User: What chemical problem does this site pose for an antibody?

Advisor: The target, a virulence factor domain-containing protein from Gammaproteobacteria (possibly just one domain of it), presents charged and polar groups right beside hydrophobic patches and exposed backbone. A binder has to cover the greasy surface while giving partners to the polar groups it buries.

User: Here are the target and the starting antibody Fv, numbered sequentially along each chain.

Target: MAKVKIRYWKNIPVSVHVTGETDKANVQLPKIYMVTVDAVATKTGLTGAGDYVAGFRAESIERDGEAQAIASAVIDELKEKYPPTWLREQRMLAGISAEIESRIEAESQ

Starting design: VH: QVQLVQSGAEVKKPGASVKVSCKASGYTFTDSIMNWVRQAPGQGLEWIGWIFIEFGTKKYNEKFKGRVTMTRDTSISTAYMELSRLRSDDTAVYYCATNVEDDNGAMAYWGQGTLVTVSS VL: DIQMTQSPSSLSASVGDRVTITCKASQNIYKRLAWFQQKPGKAPKALIYSASKLESGVPSRFSGSGSGTDFTLTISSLQPEDFATYYCQQDRTVPSTFGQGTKLEIK

Predicted starting complex, target first:
Amino acid sequence: MAKVKIRYWKNIPVSVHVTGETDKANVQLPKIYMVTVDAVATKTGLTGAGDYVAGFRAESIERDGEAQAIASAVIDELKEKYPPTWLREQRMLAGISAEIESRIEAESQ
Amino acid sequence: QVQLVQSGAEVKKPGASVKVSCKASGYTFTDSIMNWVRQAPGQGLEWIGWIFIEFGTKKYNEKFKGRVTMTRDTSISTAYMELSRLRSDDTAVYYCATNVEDDNGAMAYWGQGTLVTVSS
Amino acid sequence: DIQMTQSPSSLSASVGDRVTITCKASQNIYKRLAWFQQKPGKAPKALIYSASKLESGVPSRFSGSGSGTDFTLTISSLQPEDFATYYCQQDRTVPSTFGQGTKLEIK
Repeated sequence: MAKVKIRYWKNIPVSVHVTGETDKANVQLPKIYMVTVDAVATKTGLTGAGDYVAGFRAESIERDGEAQAIASAVIDELKEKYPPTWLREQRMLAGISAEIESRIEAESQ
Repeated sequence: QVQLVQSGAEVKKPGASVKVSCKASGYTFTDSIMNWVRQAPGQGLEWIGWIFIEFGTKKYNEKFKGRVTMTRDTSISTAYMELSRLRSDDTAVYYCATNVEDDNGAMAYWGQGTLVTVSS
Repeated sequence: DIQMTQSPSSLSASVGDRVTITCKASQNIYKRLAWFQQKPGKAPKALIYSASKLESGVPSRFSGSGSGTDFTLTISSLQPEDFATYYCQQDRTVPSTFGQGTKLEIK
């Protein structure tokens, strides 16, 4: 059994890290995923180092097989679940959410 | 235990470049941001920039844009800051400081500092 | 750029005193403020993050408060080891900026 760590920034996947008994694989998702992270961070004002790094989280699963093959398969699954159209939606929603949050915070002060 | 160990003091002439290293241990280096901060003698703290280690994403203080380059080598858990076209007012202690993923706080872990002296 | 102004620039106090240091931001930084302690010849040490949250291992006599533009660091009962310079830092926008520092001297 290999341990699979899927890294996200908020809900956007960015990398897959597989640790088997005898092998490892560390694979990044295509560049557009991090480009989307940077765009969302900018729109929501999360560009300070603390806010940026705090956006990262991980999910862990277990899989049988060779580490590189597992990483490739999980990357393909993530690309299917989070296609380019979904990434464009995340950028759009970030602008809307930031505006709503700003208005709510101003009212509570 | 988190530790950041920086390269030794440097003495430089105006117009030269300096490259300061920062070796990290005790945490997952790729899951962090490395900041560079300097302090001129008897002065306050000045932020230079940050680099996100895994992807190489960078932000610079515009004051240093064009003169500063931040890089890293994940195979040896080391971050670098290079400052070019040095001037006497670049004389300072240069610090690396890290933000890790599970710490929504400030630059929680700091290197010991590297004194860079720029003199004729 | 967001300018951070600390008050006072220096102060002297006795062991056991309650000490208050303030930090004012030139723009709304919400709660994106940290406090650091620096002793001579040493790197800064993080005390407070997110305006009011205590870093691990920092004594409970340190506390922070504020949001928006006005922030306060309080030491409730000053100890001899608290002699240092204190800095605030905003991390809401790039470039991150520090206050000019407050030197705390123990009488």

Advisor: All the structures and binding changes I describe are computational predictions, not observations. Each step is compared with the template, the best design so far.

User: Following light-chain R32H, how does predicted binding compare with the template's?

Advisor: It is far worse. In CDR-L1, R32 lies against the target's helical D51 and forms a salt bridge with it. The variant has no reliable pose to inspect, but histidine is shorter and mostly uncharged, so it probably cannot keep that pairing.

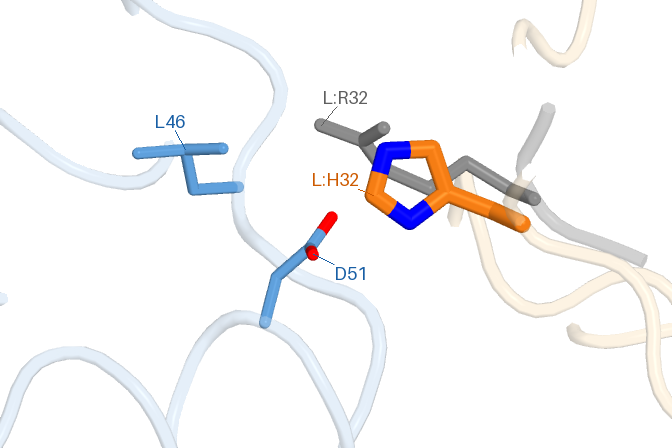
Light-chain R32H near target L46 and D51, with the old side chain gray, the new one orange and target residues blue. In every panel, a dashed line is a polar contact in that particular model; some don't hold up in repeat predictions, and the text doesn't count them.

User: Is the heavy-chain E101A variant expected to bind more tightly?

Advisor: No, predicted binding is essentially unchanged. E101, in CDR-H3, pairs with target R7 and rests on V53 and F56, while alanine only grazes V53. Those contacts apparently add little here, perhaps because other binder acids already engage R7. The template stays.

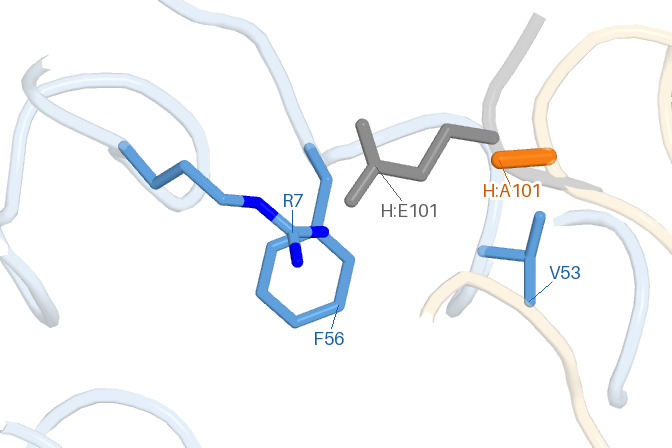
Heavy-chain E101A with target R7, V53 and F56.

User: Which way does heavy-chain E54Y shift affinity?

Advisor: Downward, by prediction. E54, in CDR-H2, forms a salt bridge with target R7, hydrogen bonds to S15 and H17, and a backbone hydrogen bond to Q28. Tyrosine merely leans on the last three. This polar strand surface seems to suit a carboxylate, which can accept several hydrogen bonds at once.

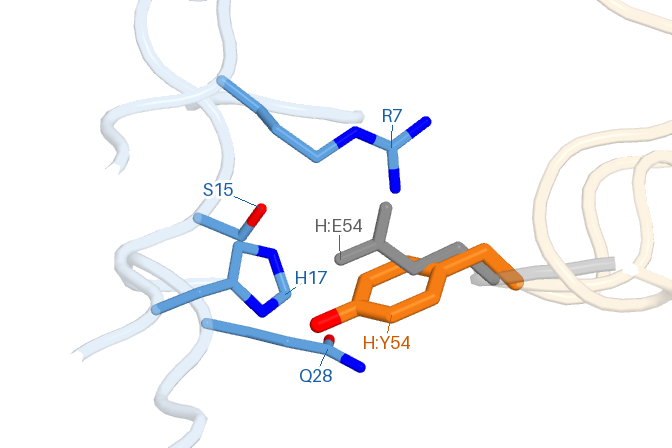
Heavy-chain E54Y with target R7, S15, H17 and Q28.

User: Does heavy-chain E101F tend to improve or spoil binding?

Advisor: It seems to do neither in the model. Phenylalanine gives up the salt bridge but lies against target R7 and F56, and heavy-chain F52 gains contact with target M34. The position appears tolerant of both size and charge changes. The template stays.

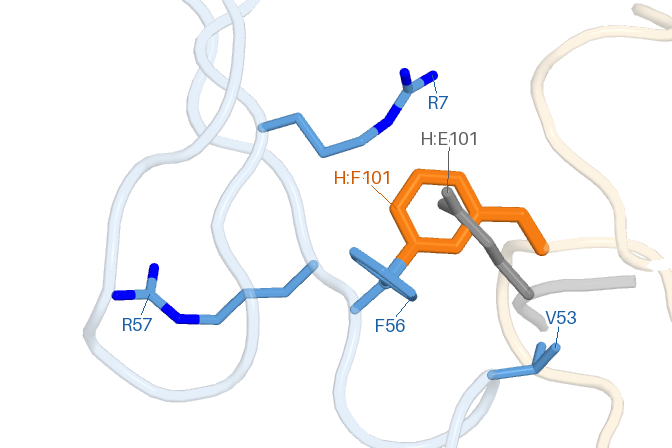
Heavy-chain E101F with target R7, V53, F56 and R57.

User: How does the binder compare after heavy-chain E54H and V100G together?

Advisor: It is predicted to bind worse. Histidine only brushes the target residues that E54 held, and glycine loses V100's faint CDR-H3 contact with target V53. Elsewhere, heavy-chain F55 and T57 gain contacts, while I33, N99 and E101 lose some. Losing the polar network is a plausible cause, but glycine may also loosen its loop, and the two effects cannot be separated.

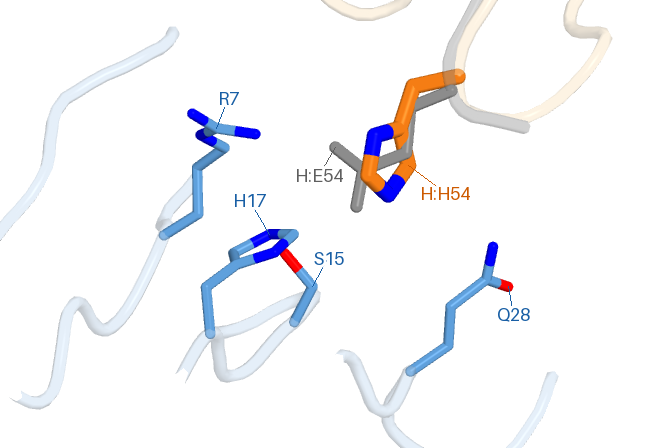
Heavy-chain E54H with target R7, S15, H17 and Q28.

User: Does heavy-chain N99L give tighter binding?

Advisor: No, computed binding is weaker. Both side chains at this CDR-H3 position touch target A49. Heavy-chain E101 loses its hold on target R7 and F56, but E101A gave up those contacts without penalty, so the contacts leave the drop unexplained.

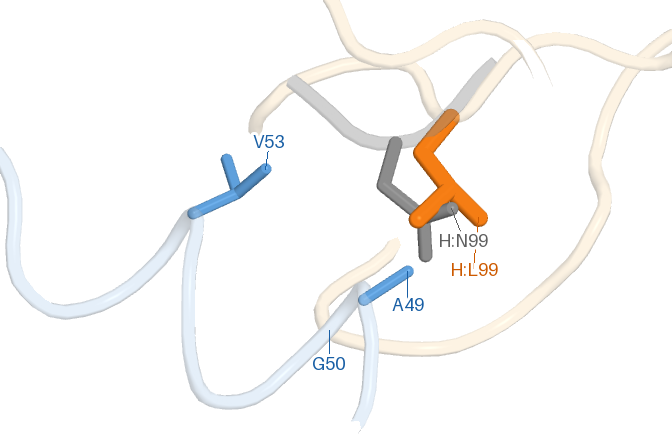
Heavy-chain N99L with target A49, G50 and V53.

User: In which direction does heavy-chain F55I move affinity?

Advisor: Predicted affinity falls sharply. F55, in CDR-H2, nestles against target V14, Q28 and M34, and the model cannot place the isoleucine variant with confidence. Hydrophobicity alone seems insufficient, and the patch may need the reach and flat face of a ring.

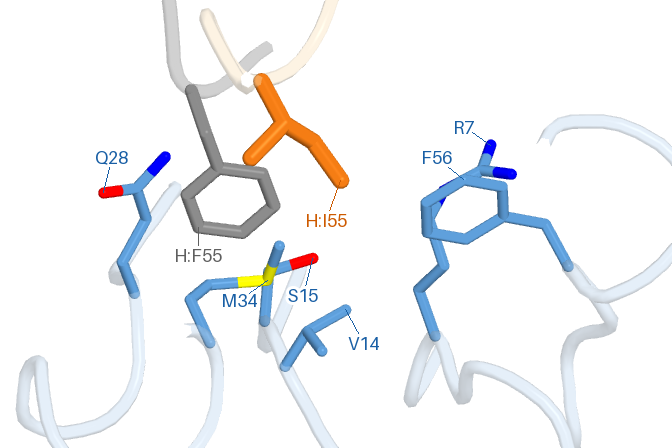
Heavy-chain F55I with target R7, V14, S15, Q28, M34 and F56.

User: Do heavy-chain E101Y and light-chain R32K together help or hurt?

Advisor: Neither, as modelled. Tyrosine retains only the contact with target F56, while lysine preserves both the packing and the salt bridge with target D51. Set beside R32H, this suggests that a long, positive side chain is what matters there. The template is still the starting design.

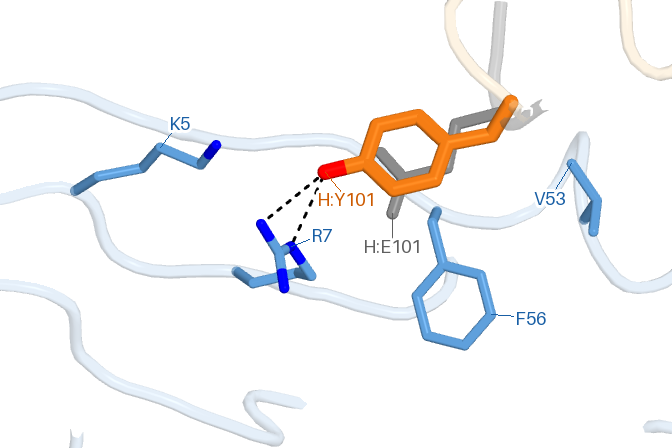
Heavy-chain E101Y with target K5, R7, V53 and F56.

User: Following heavy-chain E54I and N99H, how does binding compare?

Advisor: It is predicted to be much worse, and no trustworthy pose emerges. Isoleucine cannot supply E54's side-chain bonds to target R7, S15 and H17, and histidine puts a ring where N99 meets target A49. Both positions have looked sensitive, so either substitution could be responsible.

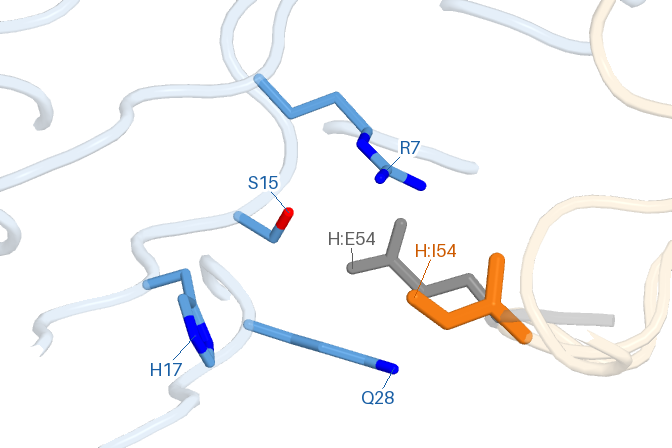
Heavy-chain E54I with target R7, S15, H17 and Q28.

User: Does the variant with heavy-chain F52Y and light-chain T93S bind more tightly?

Advisor: Yes, it is predicted to. The CDR-H2 ring still sits against the target's Y52 and F56, and its new hydroxyl hydrogen-bonds to target R7. Heavy-chain K59 also comes to rest on target T47. Neither threonine nor serine at light-chain 93, in CDR-L3, makes lasting target contact. The hydroxyl is an appealing explanation, though this step does not isolate it. Both substitutions enter the template.

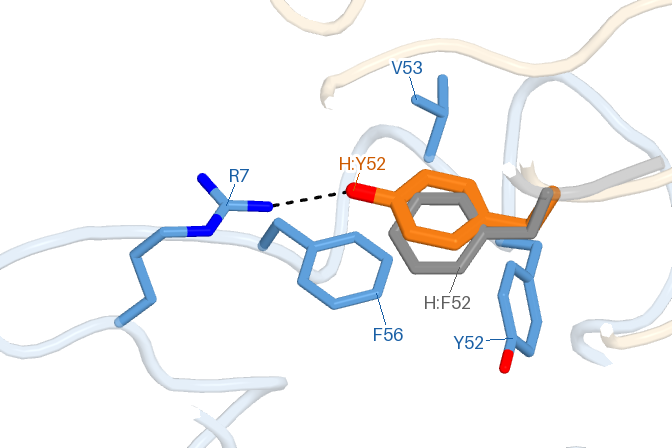
Heavy-chain F52Y with target R7, Y52, V53 and F56.

User: Which way does heavy-chain D31F shift affinity?

Advisor: Upward, the model predicts. In the template, this CDR-H1 aspartate forms a salt bridge with target R7, whereas phenylalanine lies against both R7 and H17. Arginine and histidine offer flat faces for a ring to cover, which may be worth more than an exposed ion pair when R7 has other polar partners. F31 joins the template.

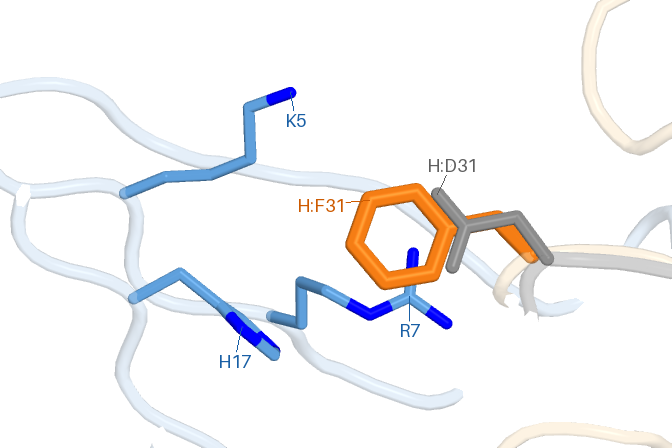
Heavy-chain D31F with target K5, R7 and H17.

User: Do heavy-chain E54S and F55L tend to improve or spoil binding?

Advisor: They spoil it badly in the prediction. Of E54's bonds, serine keeps only the backbone one to target Q28. Leucine keeps F55's neighbors and adds target F56, while heavy-chain I33 reaches target V53 and heavy-chain K59 pairs with target D38. These gains evidently fail to compensate, though the blame cannot be divided between the lost carboxylate and the lost ring.

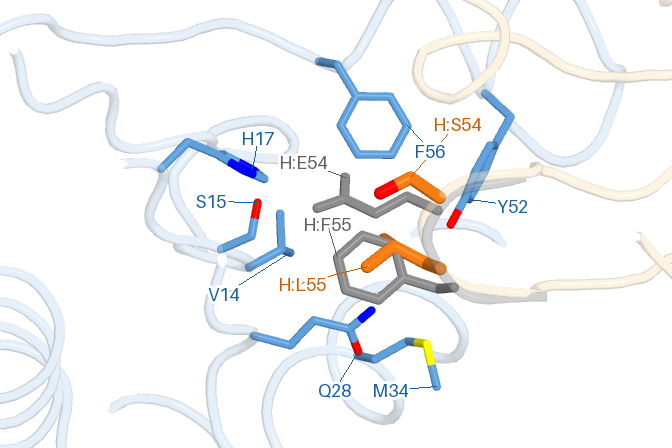
Heavy-chain F55L and E54S with target V14, S15, H17, Q28, M34, Y52 and F56.

User: After light-chain V94D, how does the binder compare with the template?

Advisor: Its modelled binding is far worse. V94, in CDR-L3, sits against the target's loop residue T47, which aspartate hardly reaches. Heavy-chain K59 leaves T47 too, and heavy-chain W50 and light-chain D91 lose hydrogen bonds to the backbone of target T47 and A49, respectively. A charge in this nonpolar contact probably unsettles the grip on the whole loop.

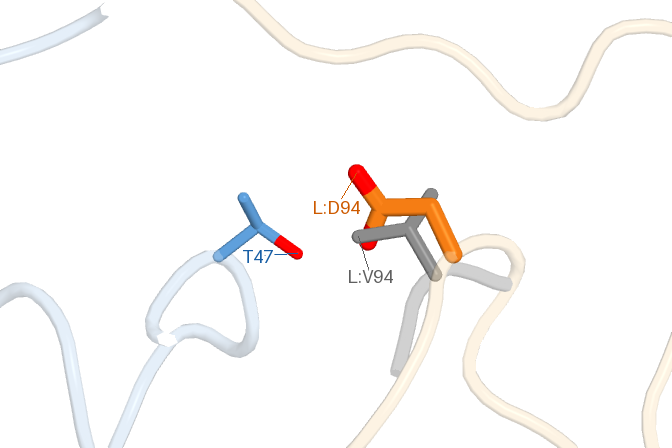
Light-chain V94D with target T47.

User: Is binding tighter with heavy-chain Y52F and E101Y?

Advisor: No, it is predicted to be much weaker. Both substitutions remove a bond to target R7, and Y101 touches only target V53. Heavy-chain E54 also loses its bonds to target R7 and S15, heavy-chain F31 moves from target H17 to F56, and heavy-chain I33 gains target V53. Similar residues at 52 and 101 were tolerated together while heavy-chain D31 was present, so R7 may now be left with too few polar partners.

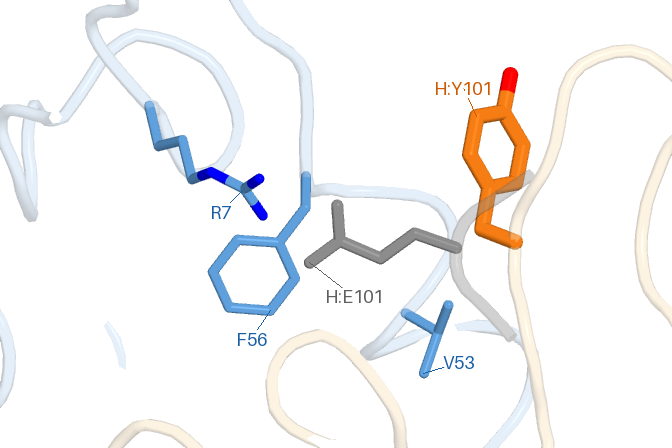
Heavy-chain E101Y with target R7, V53 and F56.

User: In which direction does heavy-chain I33L move affinity?

Advisor: Predicted affinity rises. In CDR-H1, isoleucine touches target A49 and Y52, while leucine touches A49 and V53. Heavy-chain Y52 also gains target V53, as heavy-chain N99 loses target A49 and heavy-chain E101 loses target R7 and V53. Leucine branches farther from the backbone and may fit this helix better, although the contacts alone do not settle it. L33 is carried forward.

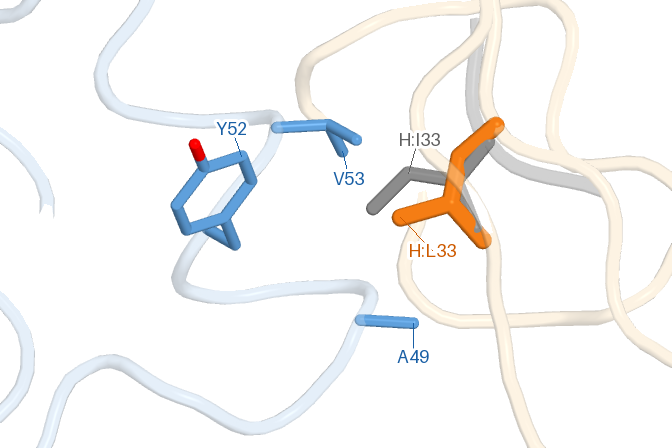
Heavy-chain I33L with target A49, Y52 and V53.

User: Which design is best overall?

Advisor: The one carrying heavy-chain D31F, I33L and F52Y with light-chain T93S. It is predicted to bind far better than the starting design, with a confidently modelled interface.

Final design: VH: QVQLVQSGAEVKKPGASVKVSCKASGYTFTFSLMNWVRQAPGQGLEWIGWIYIEFGTKKYNEKFKGRVTMTRDTSISTAYMELSRLRSDDTAVYYCATNVEDDNGAMAYWGQGTLVTVSS VL: DIQMTQSPSSLSASVGDRVTITCKASQNIYKRLAWFQQKPGKAPKALIYSASKLESGVPSRFSGSGSGTDFTLTISSLQPEDFATYYCQQDRSVPSTFGQGTKLEIK

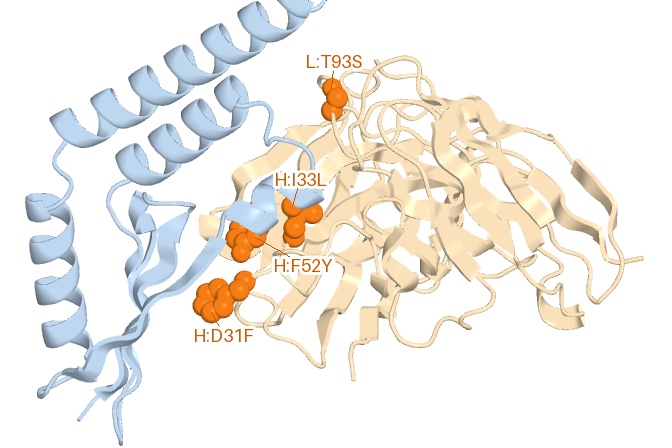
The final complex, with the target pale blue, the binder pale orange and side chains that differ from the start as orange spheres.

User: What does this target want from a binder?

Advisor: On the target's strands, the predictions favor polar partners for R7 together with aromatic cover. In the heavy chain, that means glutamate at 54, tyrosine at 52, and phenylalanine at 31 and 55.

Along the target's helix and adjoining loop, they favor leucine at heavy-chain 33, a long positive side chain at light-chain 32 facing target D51, and a small nonpolar one at light-chain 94 against target T47. Heavy-chain W50 and light-chain D91 and R92 bond to the target's backbone here, though none was varied.

Heavy-chain 101 looks permissive, provided target R7 keeps other polar partners. The predictions argue against replacing heavy-chain E54 or N99, removing the ring at heavy-chain 55, placing histidine at light-chain 32 or an acid at light-chain 94, and stripping several partners from target R7 at once.